# Fitting a nanobody to a DUF503 domain-containing protein

The site on this DUF503 domain-containing protein poses a mixed chemical problem. Aromatic side chains lie close to a run of acidic residues, with a lysine and several polar groups nearby. A binder has to cover the rings while leaving each charge in contact with either water or a suitable partner.

Target sequence: MFELIIKAIEVQLFIFNAYSLKDKRSVVRSLIEKIKNRFNVSICETDNLSLWNKATIAIACVSNAAAHCDQIMDKVINFIDGDDRVEVTNISTIM

Starting nanobody (VHH): QVQLQESGGGLVQAGGSLRLTCALSERNLGIIALGWFRQPPGKEREFVASLSWRRGIAHYTDSVKGRFTISRDNAENTLYLQMNSLKTEDTAVYYCAAFVLDLSNPNTWYNYWGQGTQVTVSS

Predicted structure:
């Protein structure tokens, strides 16, 4: 029997240059695609769909080692923090 | 609560310069970003520029890039907008804005606005 580790976080974002839902969707889609291309995680926008300068993104990792998920999550958060279009305002652990 | 007061507006000829100042009434630990917006005659309020609080990153609407500069002083209570090479289409009421995180509920933030200052650019 293998050990199943699932870890998930929610990341709240302020979006500096999005003053319409169209602008927000463009930034959020771009960010999500960049993360999907660089990291082995599951990711989607989960809330604040009616707000133009706020986004909530859920990120999940599956592994047989908790330390591996933690390392990936740290790298993803650092990647987001390096994106000039957004500011991370909150991070919550879901699992 | 954050109160914002703009000053520095006025009448200027096209090609001229103005510097807008926004005084914040108090220091606030939850500031996410500061910004400038404008409302041209008969139009909706539109974004001009913003400055991120933590990282100091500036963003501008395309029509003002290279002409306008947003900045703040090291004392943290004053925001500036340097407006150069002014055009008649820059005529508007200019508003200072602050986006402030609710430290008790970080999924929420508040938008605070000043009363506005008139900028009129004559041809």
């Amino acid at each position: 029997m293998f050990e199943l580790i699932i870890k998930a976080i929610e990341v709240q974002l302020f979006i500096f240059n999005a003053y319409s839902l169209k602008d927000k969707r463009s930034v959020v889609r771009s960010l999500i695609e960049k993360i999907k291309n660089r990291f082995n995680v599951s990711i989607c926008e989960t809330d604040n769909l009616s707000l133009w300068n706020k986004a909530t993104i859920a990120i999940a990792c599956v592994s047989n080692a908790a330390a591996h998920c933690d390392q990936i999550m740290d790298k993803v958060i650092n990647f987001i923090d390096g994106d000039d279009r957004v500011e991370v305002t909150n991070i919550s652990t879901i699992m | 609560q954050v109160q914002l007061q703009e000053s520095g507006g006025g009448l200027v000829q096209a090609g001229g310069s103005l510097r807008l100042t926004c005084a914040l009434s108090e220091r606030n630990l939850g500031i996410i970003a500061l910004g400038w917006f404008r409302q041209p005659p008969g139009k909706e309020r539109e974004f001009v520029a913003s400055l991120s609080w933590r990282r100091g990153i500036a963003h501008y609407t395309d029509s003002v890039k290279g002409r306008f500069t947003i900045s703040r002083d090291n004392a943290e209570n004053t925001l500036y907008l340097q407006m150069n090479s002014l055009k008649t289409e820059d005529t508007a009421v200019y508003y200072c804005a602050a986006f402030v995180l609710d430290l008790s509920n970080p999924n929420t933030w508040y938008n605070y606005w000043g009363q506005g200052t008139q900028v009129t650019v004559s041809s």

Residues are numbered sequentially along each chain, without an antibody numbering scheme. All structures here are models, and every statement about binding is a prediction drawn from them rather than a measurement. Each variant is compared with the parent sequence, meaning the best design up to that point.

## R55N

Arg55, in the binder's CDR2, hydrogen-bonds to the target backbone at Asp81, Asp83 and Val86 and forms a salt bridge with Glu87. Swapping it for asparagine makes predicted affinity far lower, and the variant cannot be placed reliably on the target. Asparagine is short and neutral, so it probably lacks both the reach and the charge that this acidic patch calls for.

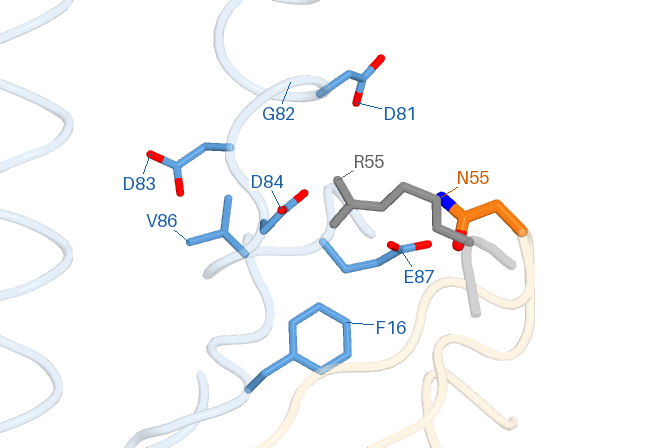
R55N near target Asp81, Asp83, Val86 and Glu87, with the old side chain in gray, the new one in orange and target residues in blue. In every panel, a dashed line is a polar contact in that particular model; a bond that most other predictions lack is treated as absent in the text.

## N107T

In CDR3, Asn107 hydrogen-bonds to target Gln12 and makes a backbone hydrogen bond with Lys54. With threonine here, predicted affinity is much lower, and no dependable binding geometry emerges. Threonine can also hydrogen-bond, but it branches right next to the backbone, which may crowd the loop or restrict its shape.

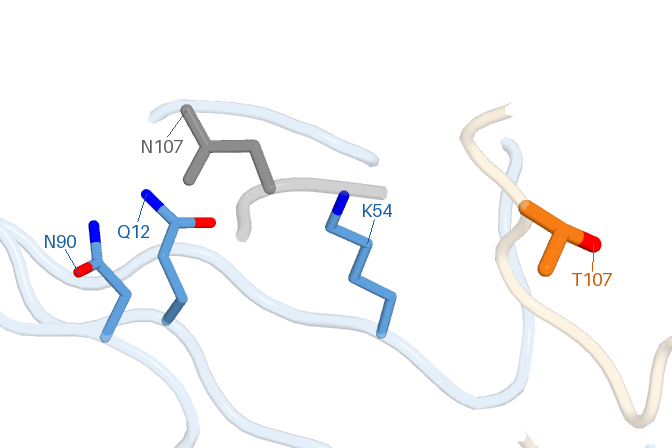
N107T laid onto the parent's pose, beside target Gln12, Lys54 and Asn90.

## P106A

The neighboring CDR3 residue, Pro106, rests against target Asn90. Alanine in its place gives lower predicted affinity and an uncertain pose. Proline's ring both supplies contact surface and restrains the backbone, and either loss could matter.

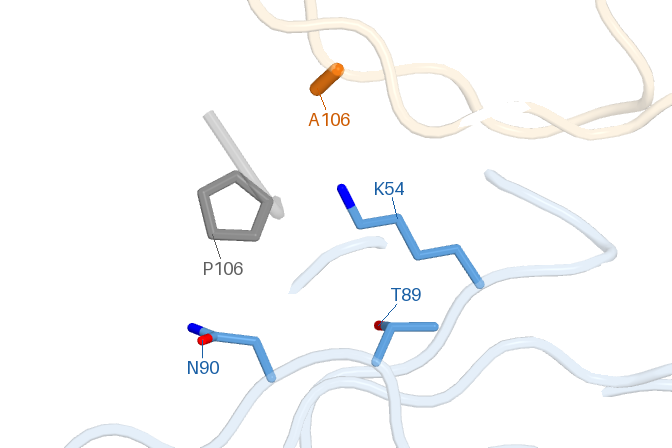
P106A superimposed on the parent's pose, with target Lys54, Thr89 and Asn90.

## L101N and T108V

Two CDR3 residues change together: Leu101, which grazes target Thr89, becomes asparagine, and Thr108, which grazes target Lys54, becomes valine. Predicted affinity is lower for the pair, and the model settles on no trustworthy arrangement. Such faint original contacts do not explain the loss, and neither swap can be singled out.

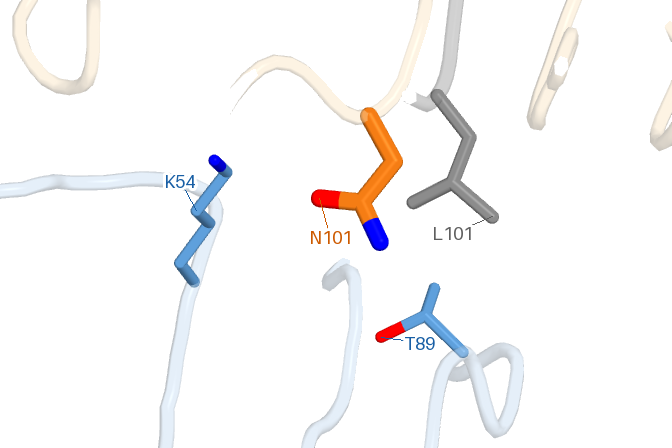
L101N, shown with target Lys54 and Thr89.

## P106S

Serine now replaces the binder's Pro106, the residue lying against target Asn90. The result is lower predicted affinity, with the complex left poorly defined. A hydroxyl could in principle pair with an asparagine, but it apparently does not make up for the missing ring.

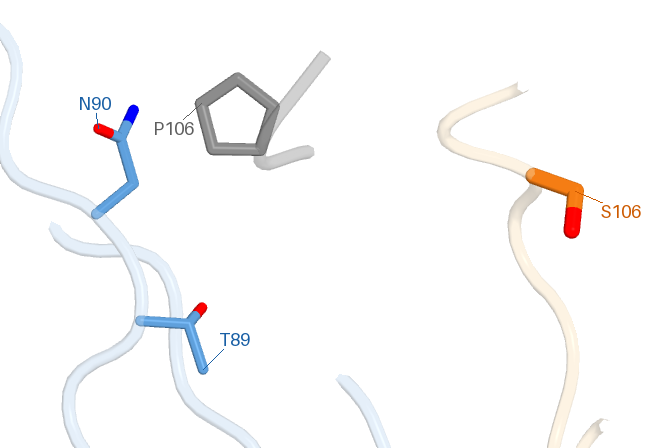
P106S overlaid on the parent's pose, near target Thr89 and Asn90.

## A33V

Ala33 in CDR1 sits against the target's Phe14 and Phe16. Enlarging it to valine lowers predicted affinity, and the variant's position on the target becomes unclear. Valine suits aromatic neighbors chemically, so the likely trouble is a lack of room for its extra methyl groups.

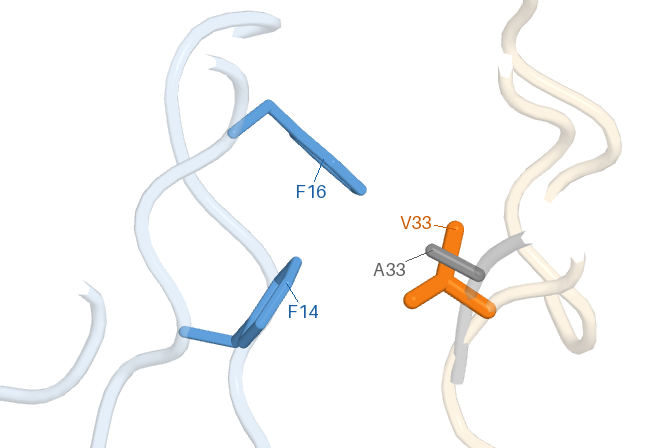
A33V beside target Phe14 and Phe16.

## P106L

This swap puts leucine where the binder's Pro106 meets target Asn90. Predicted affinity comes out far lower, and no credible pose is found. Small, polar and large hydrophobic replacements have all fallen short, which suggests that proline's particular shape or backbone restraint is what counts. Leucine's bulk may add crowding as well.

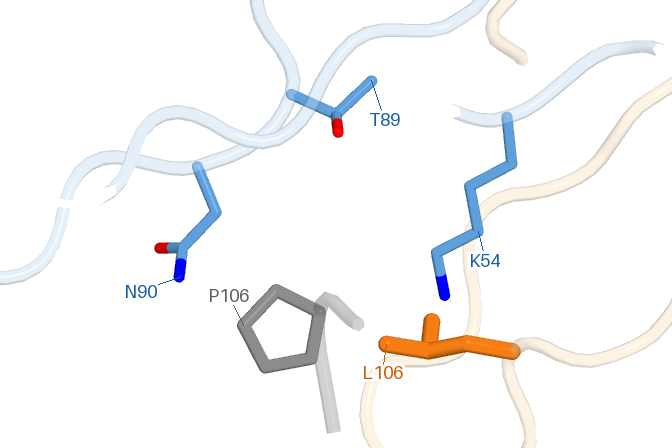
P106L placed on the parent's pose, with target Lys54, Thr89 and Asn90.

## S52D

Ser52 in CDR2 contacts target Phe16. When it becomes aspartate, predicted affinity is about the same. Asp52 keeps the contact with Phe16 but brings a negative charge close to target Glu87. Any repulsion seems to be mild or offset, perhaps by the binder's nearby arginines. With nothing gained, the starting design remains the parent sequence.

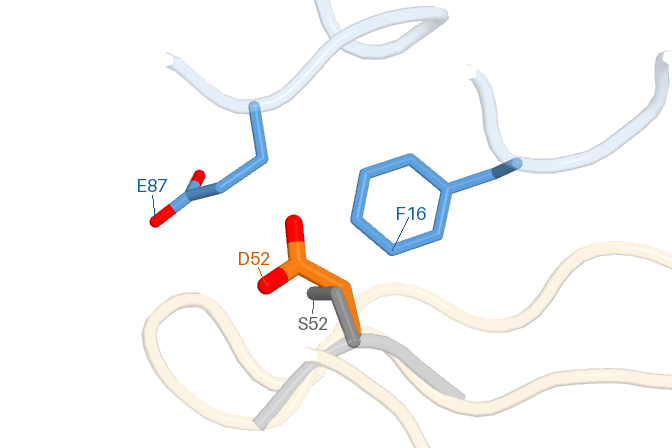
S52D next to target Phe16 and Glu87.

## S50I and T108D

Ser50 in CDR2, which only brushes target Phe16, becomes isoleucine, while Thr108 in CDR3, which only brushes target Lys54, becomes aspartate. Together they give higher predicted affinity, and both enter the parent sequence.

Ile50 now nestles against the target's Phe14 and Phe16, and Asp108 forms a salt bridge with its Lys54. The binder's Arg55 also gains a salt bridge with target Asp84. Each swap makes chemical sense, one covering aromatic surface and the other pairing a charge, but this variant cannot divide the credit between them.

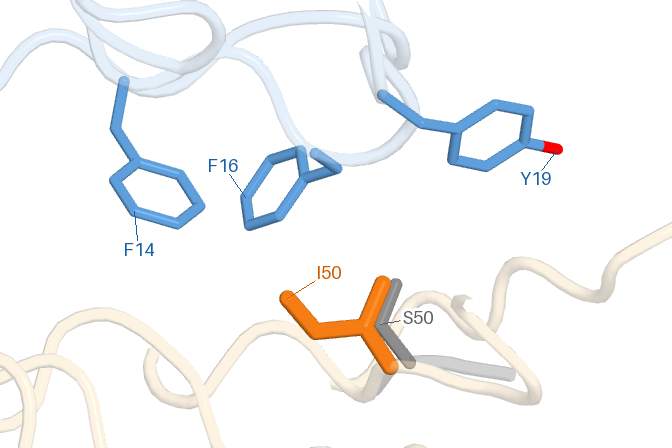
S50I, shown with target Phe14, Phe16 and Tyr19.

## R55K

In the new parent sequence, Arg55 hydrogen-bonds to the target backbone at Asp81, Asp83 and Val86 and forms salt bridges with Asp84 and Glu87. Predicted affinity is higher with lysine, so this swap is carried forward.

Lys55 retains only the hydrogen bond to the Asp81 backbone and the salt bridge with Asp84. The contacts therefore do not explain the gain, although a slimmer, flexible side chain may fit with less strain. Taken with R55N, the result suggests that length and positive charge matter more here than arginine's full network.

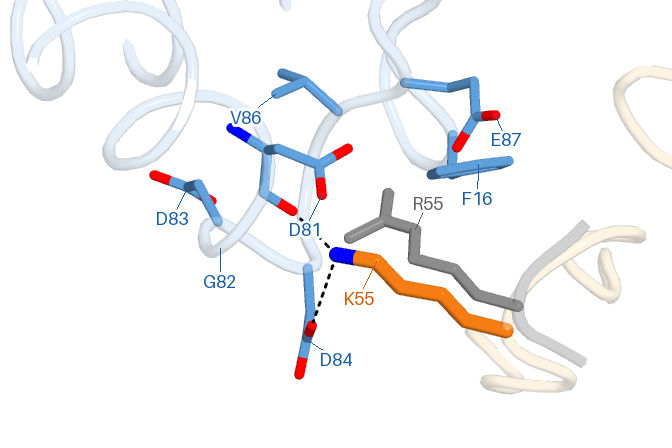
R55K among target Asp81, Asp83, Asp84, Val86 and Glu87.

## I32N

Ile32 in CDR1 lies against the target's Phe14, Glu87 and Thr89. Asparagine, similar in size but polar, leaves predicted affinity far lower and the binding mode unresolved. The position probably needs a nonpolar surface, since burying an amide against a ring means shedding water with little in return.

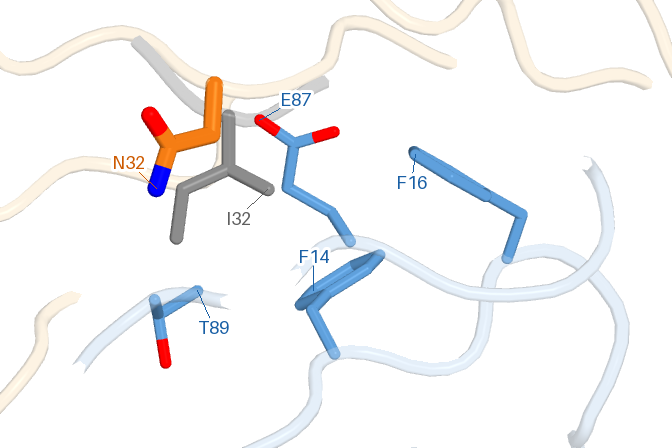
I32N laid over the parent's pose, with target Phe14, Phe16, Glu87 and Thr89.

## I50S

The binder's Ile50, in contact with target Phe14 and Phe16, reverts to serine while Asp108 stays. Predicted affinity drops to a much lower level. Ser50 hardly reaches Phe16 and loses Phe14, probably leaving a gap over the rings. This single swap shows that Ile50 matters in the present parent sequence, though it does not tell us what Asp108 adds.

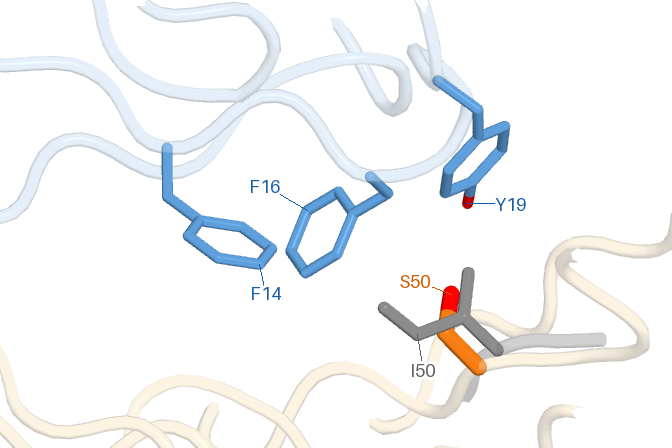
I50S near target Phe14, Phe16 and Tyr19.

## D108E

The binder's Asp108, salt-bridged to target Lys54, is lengthened to glutamate. Predicted affinity is essentially unchanged. Glu108 makes the same salt bridge, plausibly because a flexible lysine can meet a carboxylate at either distance. The parent sequence keeps aspartate.

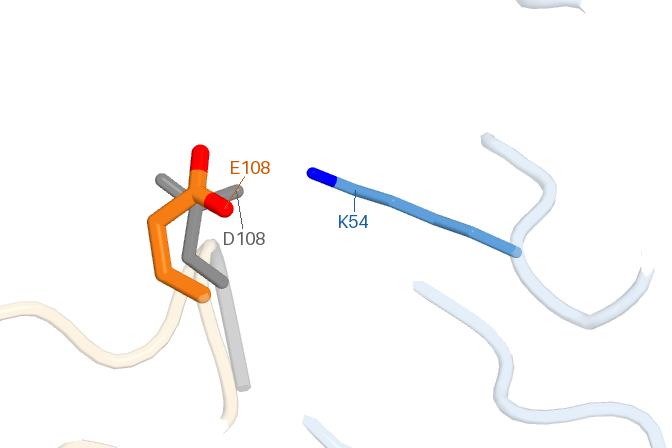
D108E beside target Lys54.

## N107G

The binder's Asn107 now rests on target Gln12, hydrogen-bonds to Asn90 and keeps its backbone hydrogen bond with Lys54. Swapping it for glycine yields higher predicted affinity, and Gly107 joins the parent sequence.

Glycine only skims the target's Gln12, Lys54, Thr89 and Asn90, and the binder's Ile32 loses its contact with Thr89, so the gain does not come from any evident new contact. Backbone shape is one possibility. Glycine, and to a lesser degree asparagine, can adopt turn conformations that threonine resists, which would fit both swaps at this position.

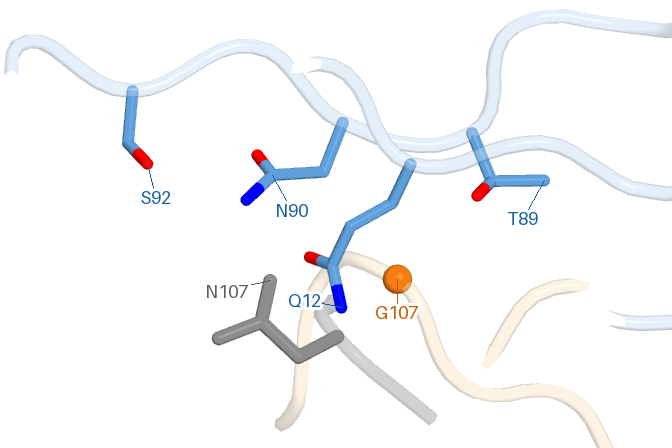
N107G with target Gln12, Thr89, Asn90 and Ser92.

## I57F and F99Y

Ile57 in CDR2, which touches target Asp84, becomes phenylalanine, and Phe99 in CDR3, which touches target Phe14, becomes tyrosine. The combination has lower predicted affinity and is set aside.

Phe57 contacts target Phe16 as well as Asp84, and Tyr99 stays on Phe14. Meanwhile the binder's Lys55 comes to rest against target Asp81 and loses its salt bridge with Asp84. The larger residue 57 might disturb that ion pair, or the new hydroxyl at 99 might be awkward to bury, but the two effects cannot be separated.

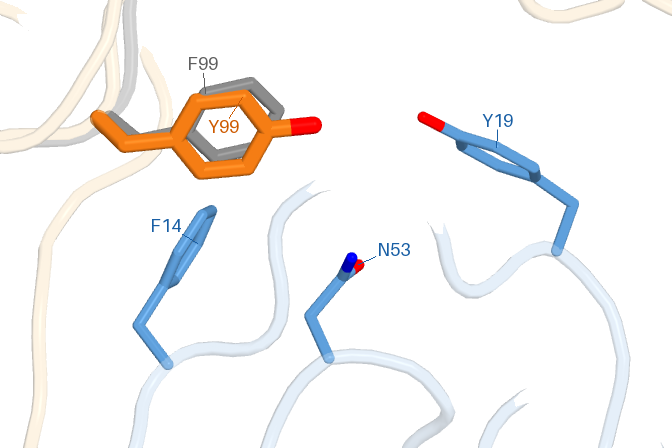
F99Y near target Phe14, Tyr19 and Asn53.

## I50E

Glutamate replaces the binder's Ile50, which covers target Phe14 and Phe16. Predicted affinity is far lower, and the parent sequence keeps isoleucine.

Glu50 still touches Phe16 and hydrogen-bonds to the backbone of target Asn17, but it gives up Phe14. The wider interface shifts too. Binder residues Ile32, Lys55 and Asp108 gain contacts with target Thr89, the Asp83 backbone and Leu51, respectively, while binder Phe47, His59 and Pro106 lose theirs with Asn17, the Asp84 backbone and Asn90. Like serine, glutamate leaves Phe14 without this partner, and it probably pays a further price for burying a charge.

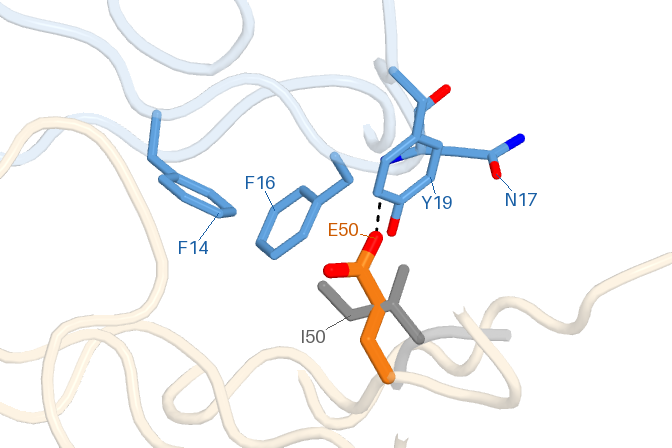
I50E with target Phe14, Phe16, Asn17 and Tyr19.

## The resulting design

The best design overall carries S50I, R55K, N107G and T108D. Its predicted affinity is far higher than that of the starting nanobody, although the modeled interface is only moderately certain.

Final sequence: QVQLQESGGGLVQAGGSLRLTCALSERNLGIIALGWFRQPPGKEREFVAILSWRKGIAHYTDSVKGRFTISRDNAENTLYLQMNSLKTEDTAVYYCAAFVLDLSNPGDWYNYWGQGTQVTVSS

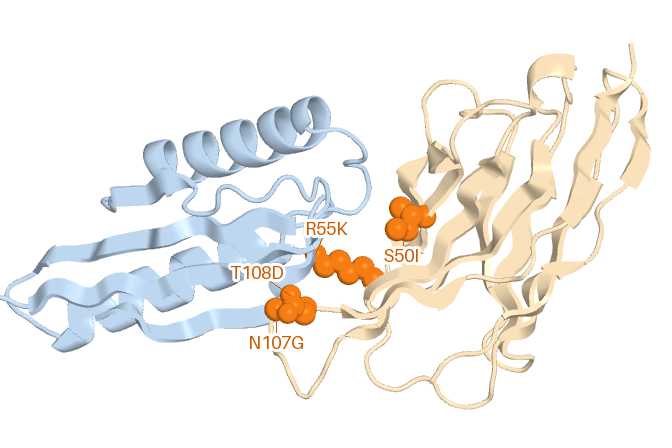
The whole final complex, with the target in pale blue, the binder in pale orange and side chains that differ from the start as orange spheres.

## What this target wants from a binder

The predictions favor closely fitted nonpolar cover for target Phe14 and Phe16. On the binder, that means isoleucine at 32 and 50 and a small alanine at 33. Binder Phe99 and Trp109 also contact Phe14, and framework Phe47 lies on target Asn17 and Tyr19, though none of these is tested alone.

At the target's acidic patch, the models favor a long, positively charged side chain at binder position 55, with lysine ahead of arginine. The binder's Arg54, never varied, pairs with target Asp81 and Glu87. Opposite target Lys54, aspartate and glutamate serve about equally at binder position 108, although the benefit of that charge is not isolated. Nearby in CDR3, the predictions prefer proline at 106 and glycine at 107, possibly for the loop shape they allow.

The binder changes to avoid, on these predictions, are polar or charged side chains at 32 and 50, extra bulk at 33, a short neutral residue at 55, threonine at 107 and loss of the proline at 106.